Substitutions in a minibinder against a Pseudomonas transcriptional antiterminator

A methionine on one of the target's helices sits at the heart of this site, with acidic side chains to one side and an arginine to the other. The target is a transcriptional antiterminator from Pseudomonas, and the binder is a 93-residue helical miniprotein.

Target sequence: MTYQPLDCGLYDFIEMVCMRHNLLDVEMLDGQRIKARALTTKTSASKEEYLQLESPNLLQEVRLDMISAITVMDEGEGYQRKDFTIGSCAI

Starting binder: SPASPEELVRMVERLIKRHKIRLRKKGISEDDVEAREAFLEFLAELMVELYFKGRLSEEAFEEIAELISEKLDDASAELFKRKFKRIAEEAAQ

Predicted structure:
Amino acid sequence: MTYQPLDCGLYDFIEMVCMRHNLLDVEMLDGQRIKARALTTKTSASKEEYLQLESPNLLQEVRLDMISAITVMDEGEGYQRKDFTIGSCAI
Amino acid sequence: SPASPEELVRMVERLIKRHKIRLRKKGISEDDVEAREAFLEFLAELMVELYFKGRLSEEAFEEIAELISEKLDDASAELFKRKFKRIAEEAAQ
């Protein structure tokens, strides 16, 4: 399946949670839920973009266009669920 | 582990690129004074937050200021530094 870029505001959000190393609740399009800290992003040679996530015993990567929503779980962040949408923020 | 200085600089560079894309889509000039000031305030607030969390090195801060000078202009880099200092001083009180 061809990767589709996200809205620009969602990329900014992803960068900020990585910089802050926020604890996230990541909801995937397939219904999977992942609770982990944001580490960094990576772009593959085929321009697919991934979020690296860290939990106590697992380092994993999720493709950004397969994310349904993210909630920041760190205290003081408001716990507001951010829905993910496909956009035109190609660089 | 905290992002390296190089990773922070690359993340900020992407924030700048997306800021310009956002302005272009809205038909707003990249040099718009109000938009530029708001963006630099946002960056400064973010960097101050990272600074107090021990996630912003002096090296990374200087490289980010250089990046702003290169990608925007010298006046923007100076404004960013002033905003950073003001916000950090206010937060320390």
């Amino acid at each position: 399946m061809t990767y589709q870029p996200l809205d620009c505001g969602l990329y900014d959000f992803i960068e900020m949670v990585c910089m802050r190393h926020n604890l996230l609740d990541v909801e995937m399009l397939d219904g999977q839920r992942i609770k982990a800290r944001a580490l960094t992003t990576k772009t593959s040679a085929s321009k697919e973009e991934y979020l690296q996530l860290e939990s106590p015993n697992l380092l994993q990567e999720v493709r950004l266009d397969m994310i349904s929503a993210i909630t920041v779980m760190d205290e003081g962040e408001g716990y507001q669920r951010k829905d993910f949408t496909i956009g035109s923020c190609a660089i | 582990s905290p992002a390296s200085p190089e990773e922070l600089v690359r993340m900020v560079e992407r924030l700048i690129k997306r800021h310009k894309i956002r302005l272009r889509k809205k038909g707003i000039s990249e040099d718009d004074v109000e938009a530029r000031e708001a963006f630099l305030e946002f960056l400064a607030e973010l960097m101050v937050e990272l600074y107090f969390k021990g996630r912003l090195s002096e090296e990374a801060f200087e490289e980010i200021a250089e990046l702003i000078s290169e990608k925007l202009d010298d006046a923007s880099a100076e404004l960013f530094k002033r905003k950073f200092k003001r916000i950090a001083e206010e937060a320390a009180q």

That methionine, target Met19, starts out surrounded by the binder's Leu8, Met11 and Leu15 from helix 1 and Leu46 and Leu50 from helix 2. Below, residues belong to the binder unless marked as the target's. All structures and outcomes here are a model's predictions, not measurements, and real binding may differ.

1. What does Met11His do to the starting design? It gives a better predicted binder, which becomes the running best. In helix 1, Met11 lies against target Glu15, Cys18, Met19 and Thr40. Histidine stays against target Cys18 and Met19 and hydrogen-bonds to target Glu15, which also gains a salt bridge from Arg18. A polar ring probably suits this border between hydrophobic and acidic surface.

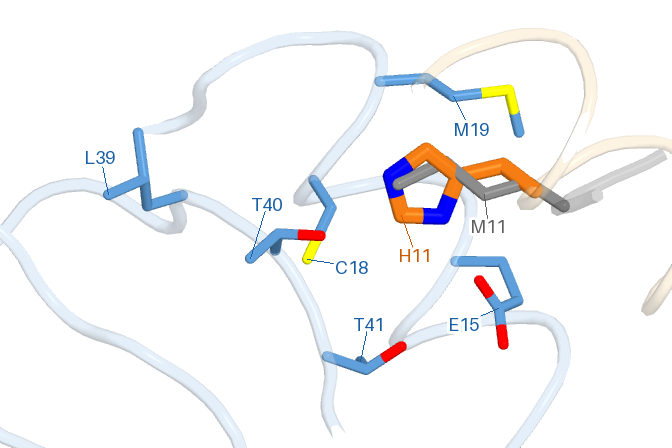
Met11His, with the old side chain in gray, the new one in orange, and target residues including Glu15, Cys18, Met19 and Thr40 in blue. The close-ups each come from a single predicted structure, whose polar contacts are dashed; some don't hold up in repeat predictions, and the text doesn't count them.

2. How does Leu46Ile fare? The design is less likely to bind, by the model, so leucine stays. Leu46 in helix 2 rests on target Met19, and isoleucine reaches both that residue and target Met16. These contacts do not explain the setback, though isoleucine's branch near the backbone may fit the helix less comfortably.

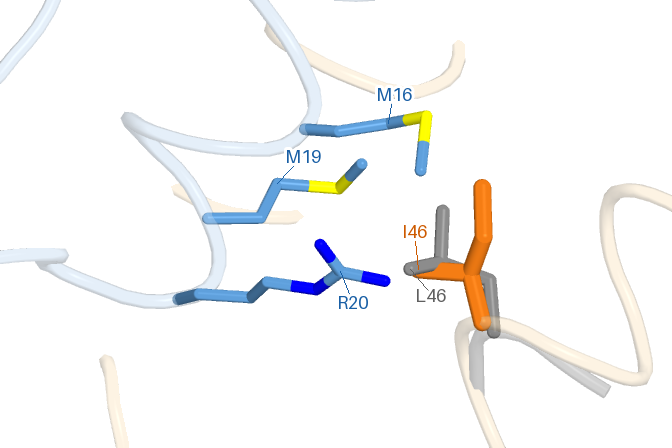
Leu46Ile beside target Met16, Met19 and Arg20.

3. What comes of Ala3Met + Glu7Thr + Ser76Ala? A better predicted binder results, and all three carry forward. None of the old residues holds a steady contact with the target. Now Met3, in the opening loop, reaches target Met19, and Thr7 in helix 1 grazes target Thr40, while Ala76 in helix 4 remains off the interface. His11 also gains a hydrogen bond to target Thr40. Extra cover for the central methionine may help, but no substitution is tested alone.

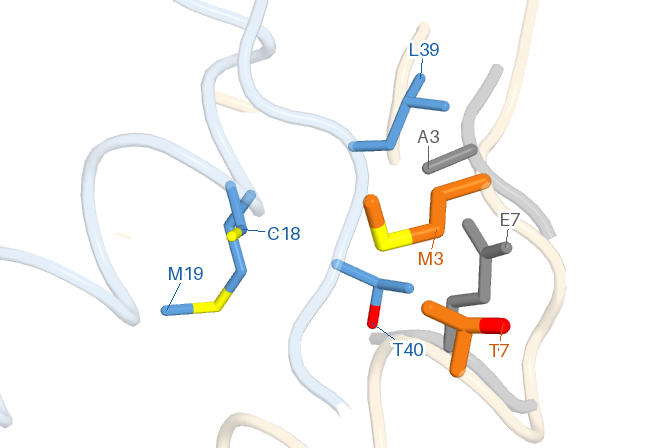
Ala3Met and Glu7Thr with target Cys18, Met19, Leu39 and Thr40.

4. What happens with Leu8Ile + Leu15Ile + Leu46Tyr? This is a far poorer predicted binder, and it is dropped. All three leucines touch target Met19, with Leu15 also meeting target Asp12 and Glu15, and Leu46 target Met16. The model cannot place the variant reliably, so its contacts are unknown. Reshaping so much of the hydrophobic center at once plausibly spoils the fit.

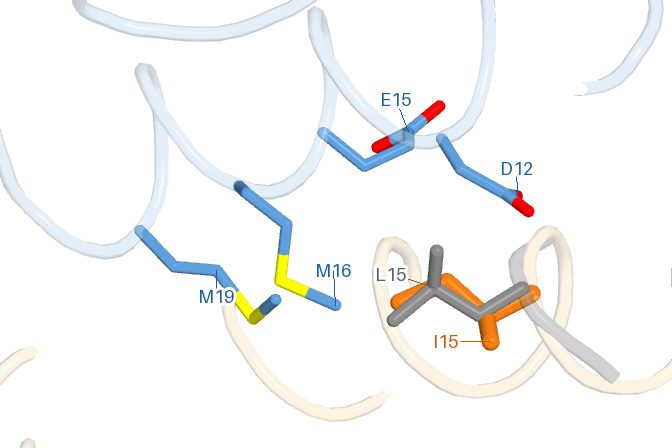
Leu15Ile with target Asp12, Glu15, Met16 and Met19.

5. Does Phe39Tyr make a difference? Yes, the model finds the design more likely to bind, and it becomes the running best. The substitution adds a hydroxyl to a ring in helix 2, but neither residue has a steady contact with the target, which leaves the gain unexplained.

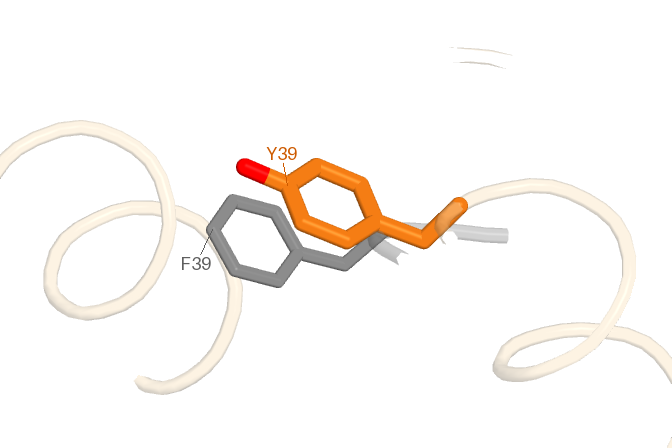
Phe39Tyr, with no target residue near enough to draw.

6. Where does Val12Ile + Leu15Tyr + Arg55Ser lead? It leads to a much poorer predicted binder, and the running best stands. In helix 1, Ile12 meets target Met19 more fully than valine does, but Tyr15 loses that methionine while staying against target Asp12 and Glu15. In the loop after helix 2, Arg55 hydrogen-bonds to the backbone of target Met19 and leans on target His21; serine does neither. The bulky ring, the shortened loop side chain or both could be responsible.

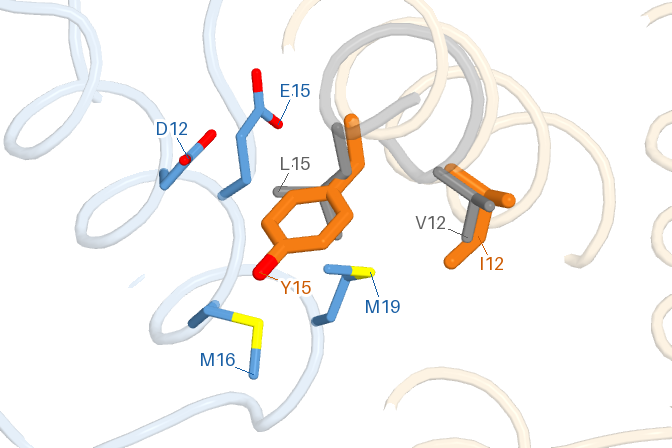
Leu15Tyr and Val12Ile near target Asp12, Glu15, Met16 and Met19.

7. What about Lys85Glu? Predicted binding is about the same, and lysine is retained. This helix 4 position has no steady target contact with either charge, which is probably why the reversal matters little.

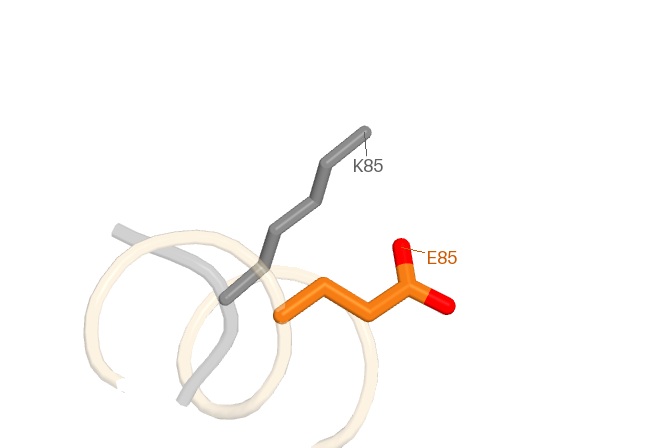
Lys85Glu, with no target residue within drawing range.

8. How does the design respond to Leu15Ala + Phe42Leu + Leu46Ile? It becomes far less likely to bind, by the model, so none is kept. Ala15 only skims the surface that leucine covers. In helix 2, Leu42 still meets target Met16, while Ile46 trades target Met19 for target Arg20. Arg18 also loses its salt bridge to target Asp12 and pairs with target Glu49. Smaller side chains may leave the center underfilled, and Leu46Ile is already unfavorable alone in round 2.

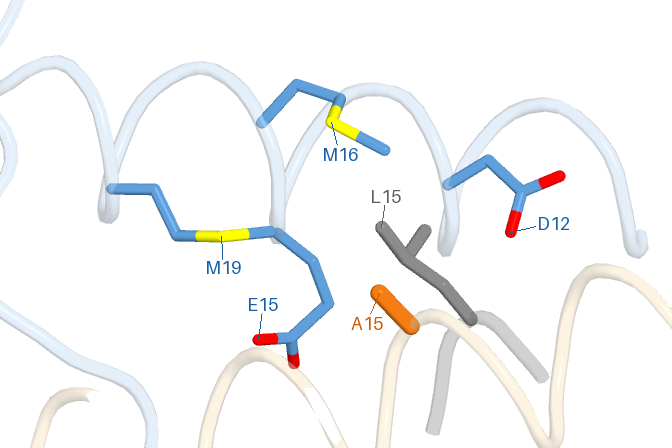
Leu15Ala facing target Asp12, Glu15, Met16 and Met19.

9. What is the effect of Leu15Met + Lys25Glu + Lys53Ile? The set makes a better predicted binder and joins the running best. Met15 lies against target Glu15 and Met16, where leucine meets target Asp12, Glu15 and Met19. In helix 2, Ile53 settles against target Arg20, which lysine only brushes. Position 25 in helix 1 has no steady contact either way. A flexible chain at 15 and the removal of a positive charge beside the target's arginine are both plausible contributors, but this round cannot separate them.

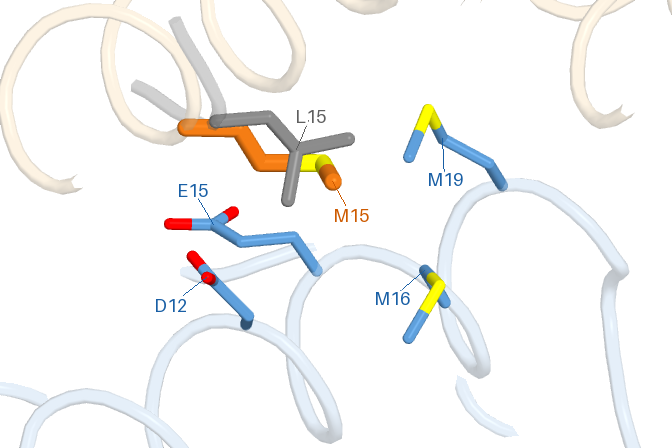
Leu15Met among target Asp12, Glu15, Met16 and Met19.

10. Does Glu37Asp shift the prediction? Hardly: the design is about as likely to bind, by the model, and Glu37 stays. The helix 2 side chain shortens but keeps its charge, and neither version engages the target.

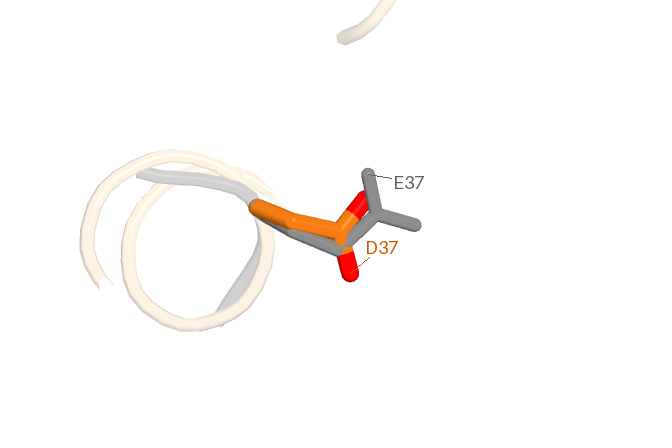
Glu37Asp, with no target residue close enough to show.

11. What follows from Lys17Ile + Arg18Phe + Arg55Asp? The variant is a far poorer predicted binder and is set aside. Arg18 in helix 1 forms salt bridges with target Asp12 and Glu15 and lies along target Cys8, Tyr11 and Cys89; phenylalanine keeps only the tyrosine contact. Asp55 gives up the arginine's hold on target His21 and the backbone of target Cys18 and Met19, and Ile17 loses a faint touch on target Ile91. Removing positive charge opposite an acidic patch probably hurts, though the blame cannot be apportioned.

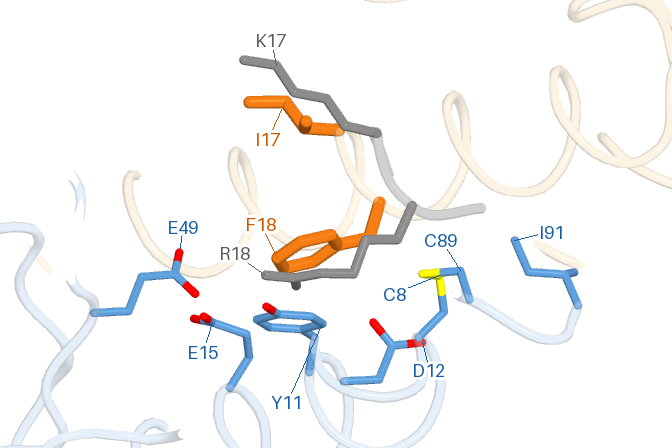
Arg18Phe and Lys17Ile with target residues including Cys8, Tyr11, Asp12, Glu15 and Ile91.

12. How does Met3Ile + Ile21Val + Arg22Lys compare? By the model it is less likely to bind, so the running best is unchanged. Ile3 still touches target Met19. In helix 1, however, Val21 loses light contact with target Ala90 and Ile91, and Lys22 does not keep arginine's salt bridge to target Asp12. Leu46 also parts from target Met16, and Ile53 from target Arg20. Reach may matter at 22 as well as charge, although that substitution is not isolated.

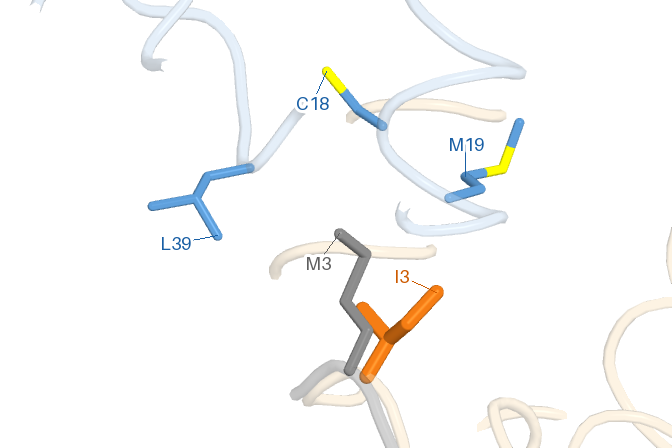
Met3Ile next to target Cys18, Met19 and Leu39.

13. What does Leu50Phe bring? It yields a much poorer predicted binder, and leucine remains. Both side chains contact target Met19 and Arg20 from helix 2. Elsewhere, hydrogen bonds from Arg10 to target Thr41 and from His11 to target Thr40 disappear, while contacts form with target Glu49, Ser88 and Cys89. This suggests that the larger ring shifts the binder and draws the start of helix 1 off the target's strand.

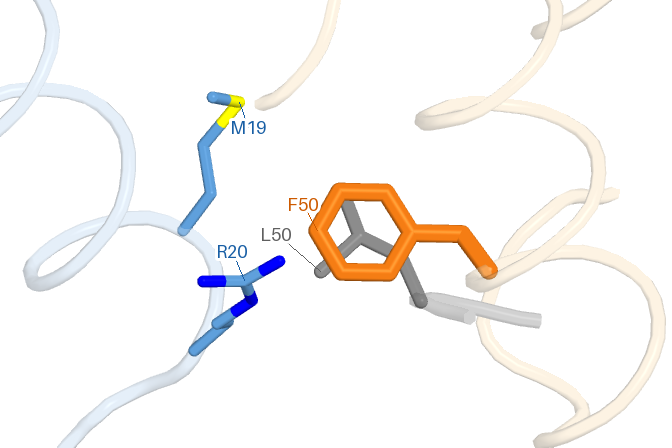
Leu50Phe with target Met19 and Arg20.

14. Does Ser69Ala matter? The model sees about the same prospect of binding, and serine is kept. The substitution removes a hydroxyl from helix 3, at a position with no steady target contact before or after.

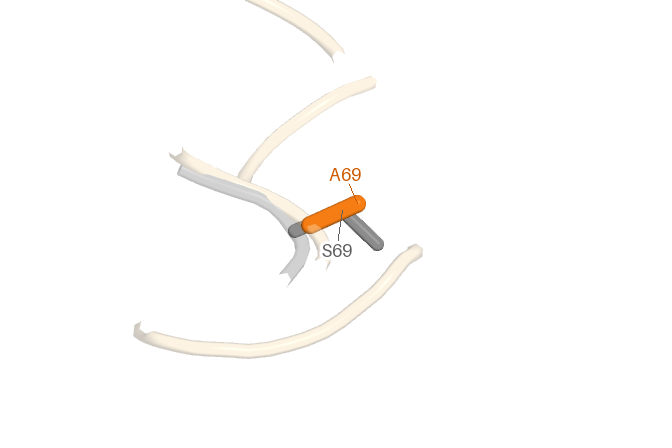
Ser69Ala, with no target residue near enough to appear.

15. How does Val9Ala turn out? Predicted binding holds roughly level, so the running best stands. Although position 9 lies in helix 1 between the interface residues Leu8 and Arg10, neither valine nor the smaller alanine makes lasting contact with the target.

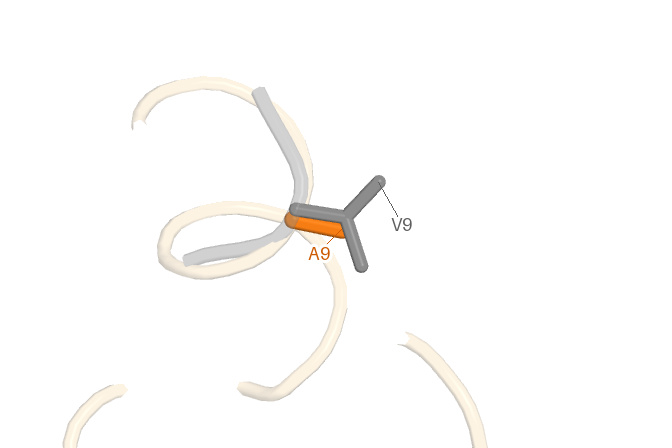
Val9Ala, with the target too distant to draw.

16. What changes with Glu6Ala? The result is a comparable predicted binder and is not carried forward. Neither residue at this helix 1 position steadily touches the target. Leu46 loses its contact with target Met19, at no evident cost.

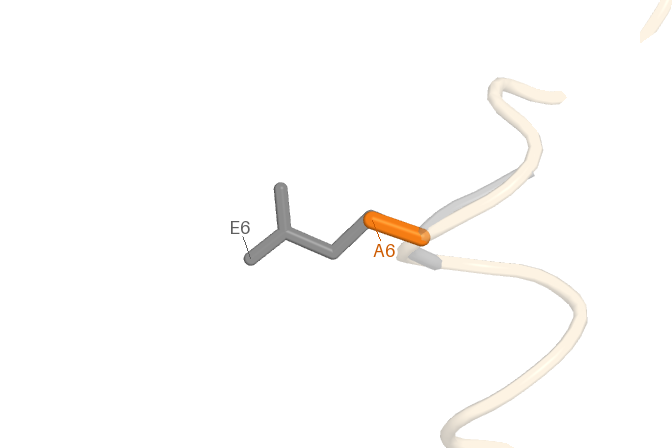
Glu6Ala, without any target residue close enough to include.

17. And what does Arg14Gln do? It leaves the design less likely to bind, by the model, and arginine stays. From helix 1, Arg14 forms salt bridges with target Glu15 and target Glu49 and rests against target Ile91. Neutral glutamine merely grazes target Glu15, and Arg18 slips off target Cys8. The lost charge pairing is the likeliest cause.

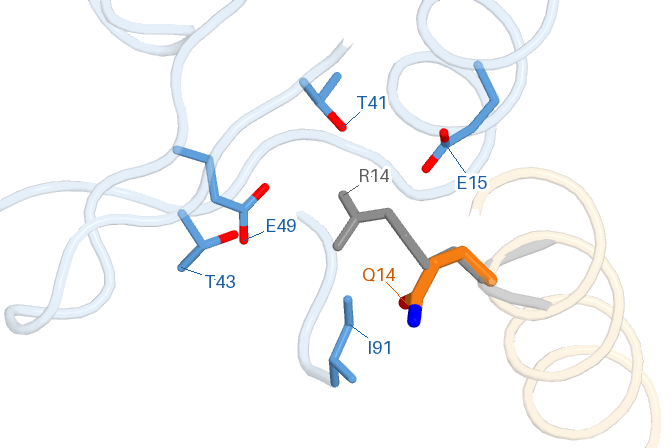
Arg14Gln with target Glu15, Thr41, Thr43, Glu49 and Ile91.

The best design overall comes from round 9. It is a far better predicted binder than the start, with a confidently modelled interface, and carries Ala3Met + Glu7Thr + Met11His + Leu15Met + Lys25Glu + Phe39Tyr + Lys53Ile + Ser76Ala.

Final binder: SPMSPETLVRHVERMIKRHKIRLREKGISEDDVEAREAYLEFLAELMVELYFIGRLSEEAFEEIAELISEKLDDAAAELFKRKFKRIAEEAAQ

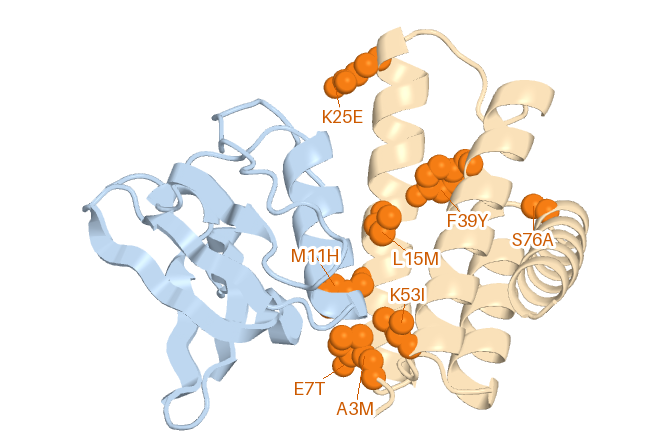
The whole final complex, with the target in pale blue, the binder in pale orange and side chains that differ from the start as orange spheres.

So what does this target want from a binder? The predictions favor closely fitted hydrophobic cover over target Met16, Met19 and Arg20, supplied by Met3, Leu8, Met15, Phe42, Leu46, Leu50 and Ile53. Shape appears to count, since leucine is preferred to isoleucine at 46 and strongly preferred to phenylalanine at 50. Position 15 accommodates leucine or methionine, whereas isoleucine, tyrosine and alanine appear only in combinations with far poorer predicted binding.

Around that center, the predictions favor long, positive arginines at 14, 18 and 22, facing the target's Asp12, Glu15 and Glu49. They also favor hydrogen-bonding side chains at the rim: His11 to target Glu15 and Thr40, Arg10 to target Thr40 and Thr41, and Arg55 to the backbone of target Cys18 and Met19. Of these polar positions, only 11 and 14 are tested singly. The changes to avoid, by the model, are those that crowd or hollow out the hydrophobic center and those that remove the arginines around it.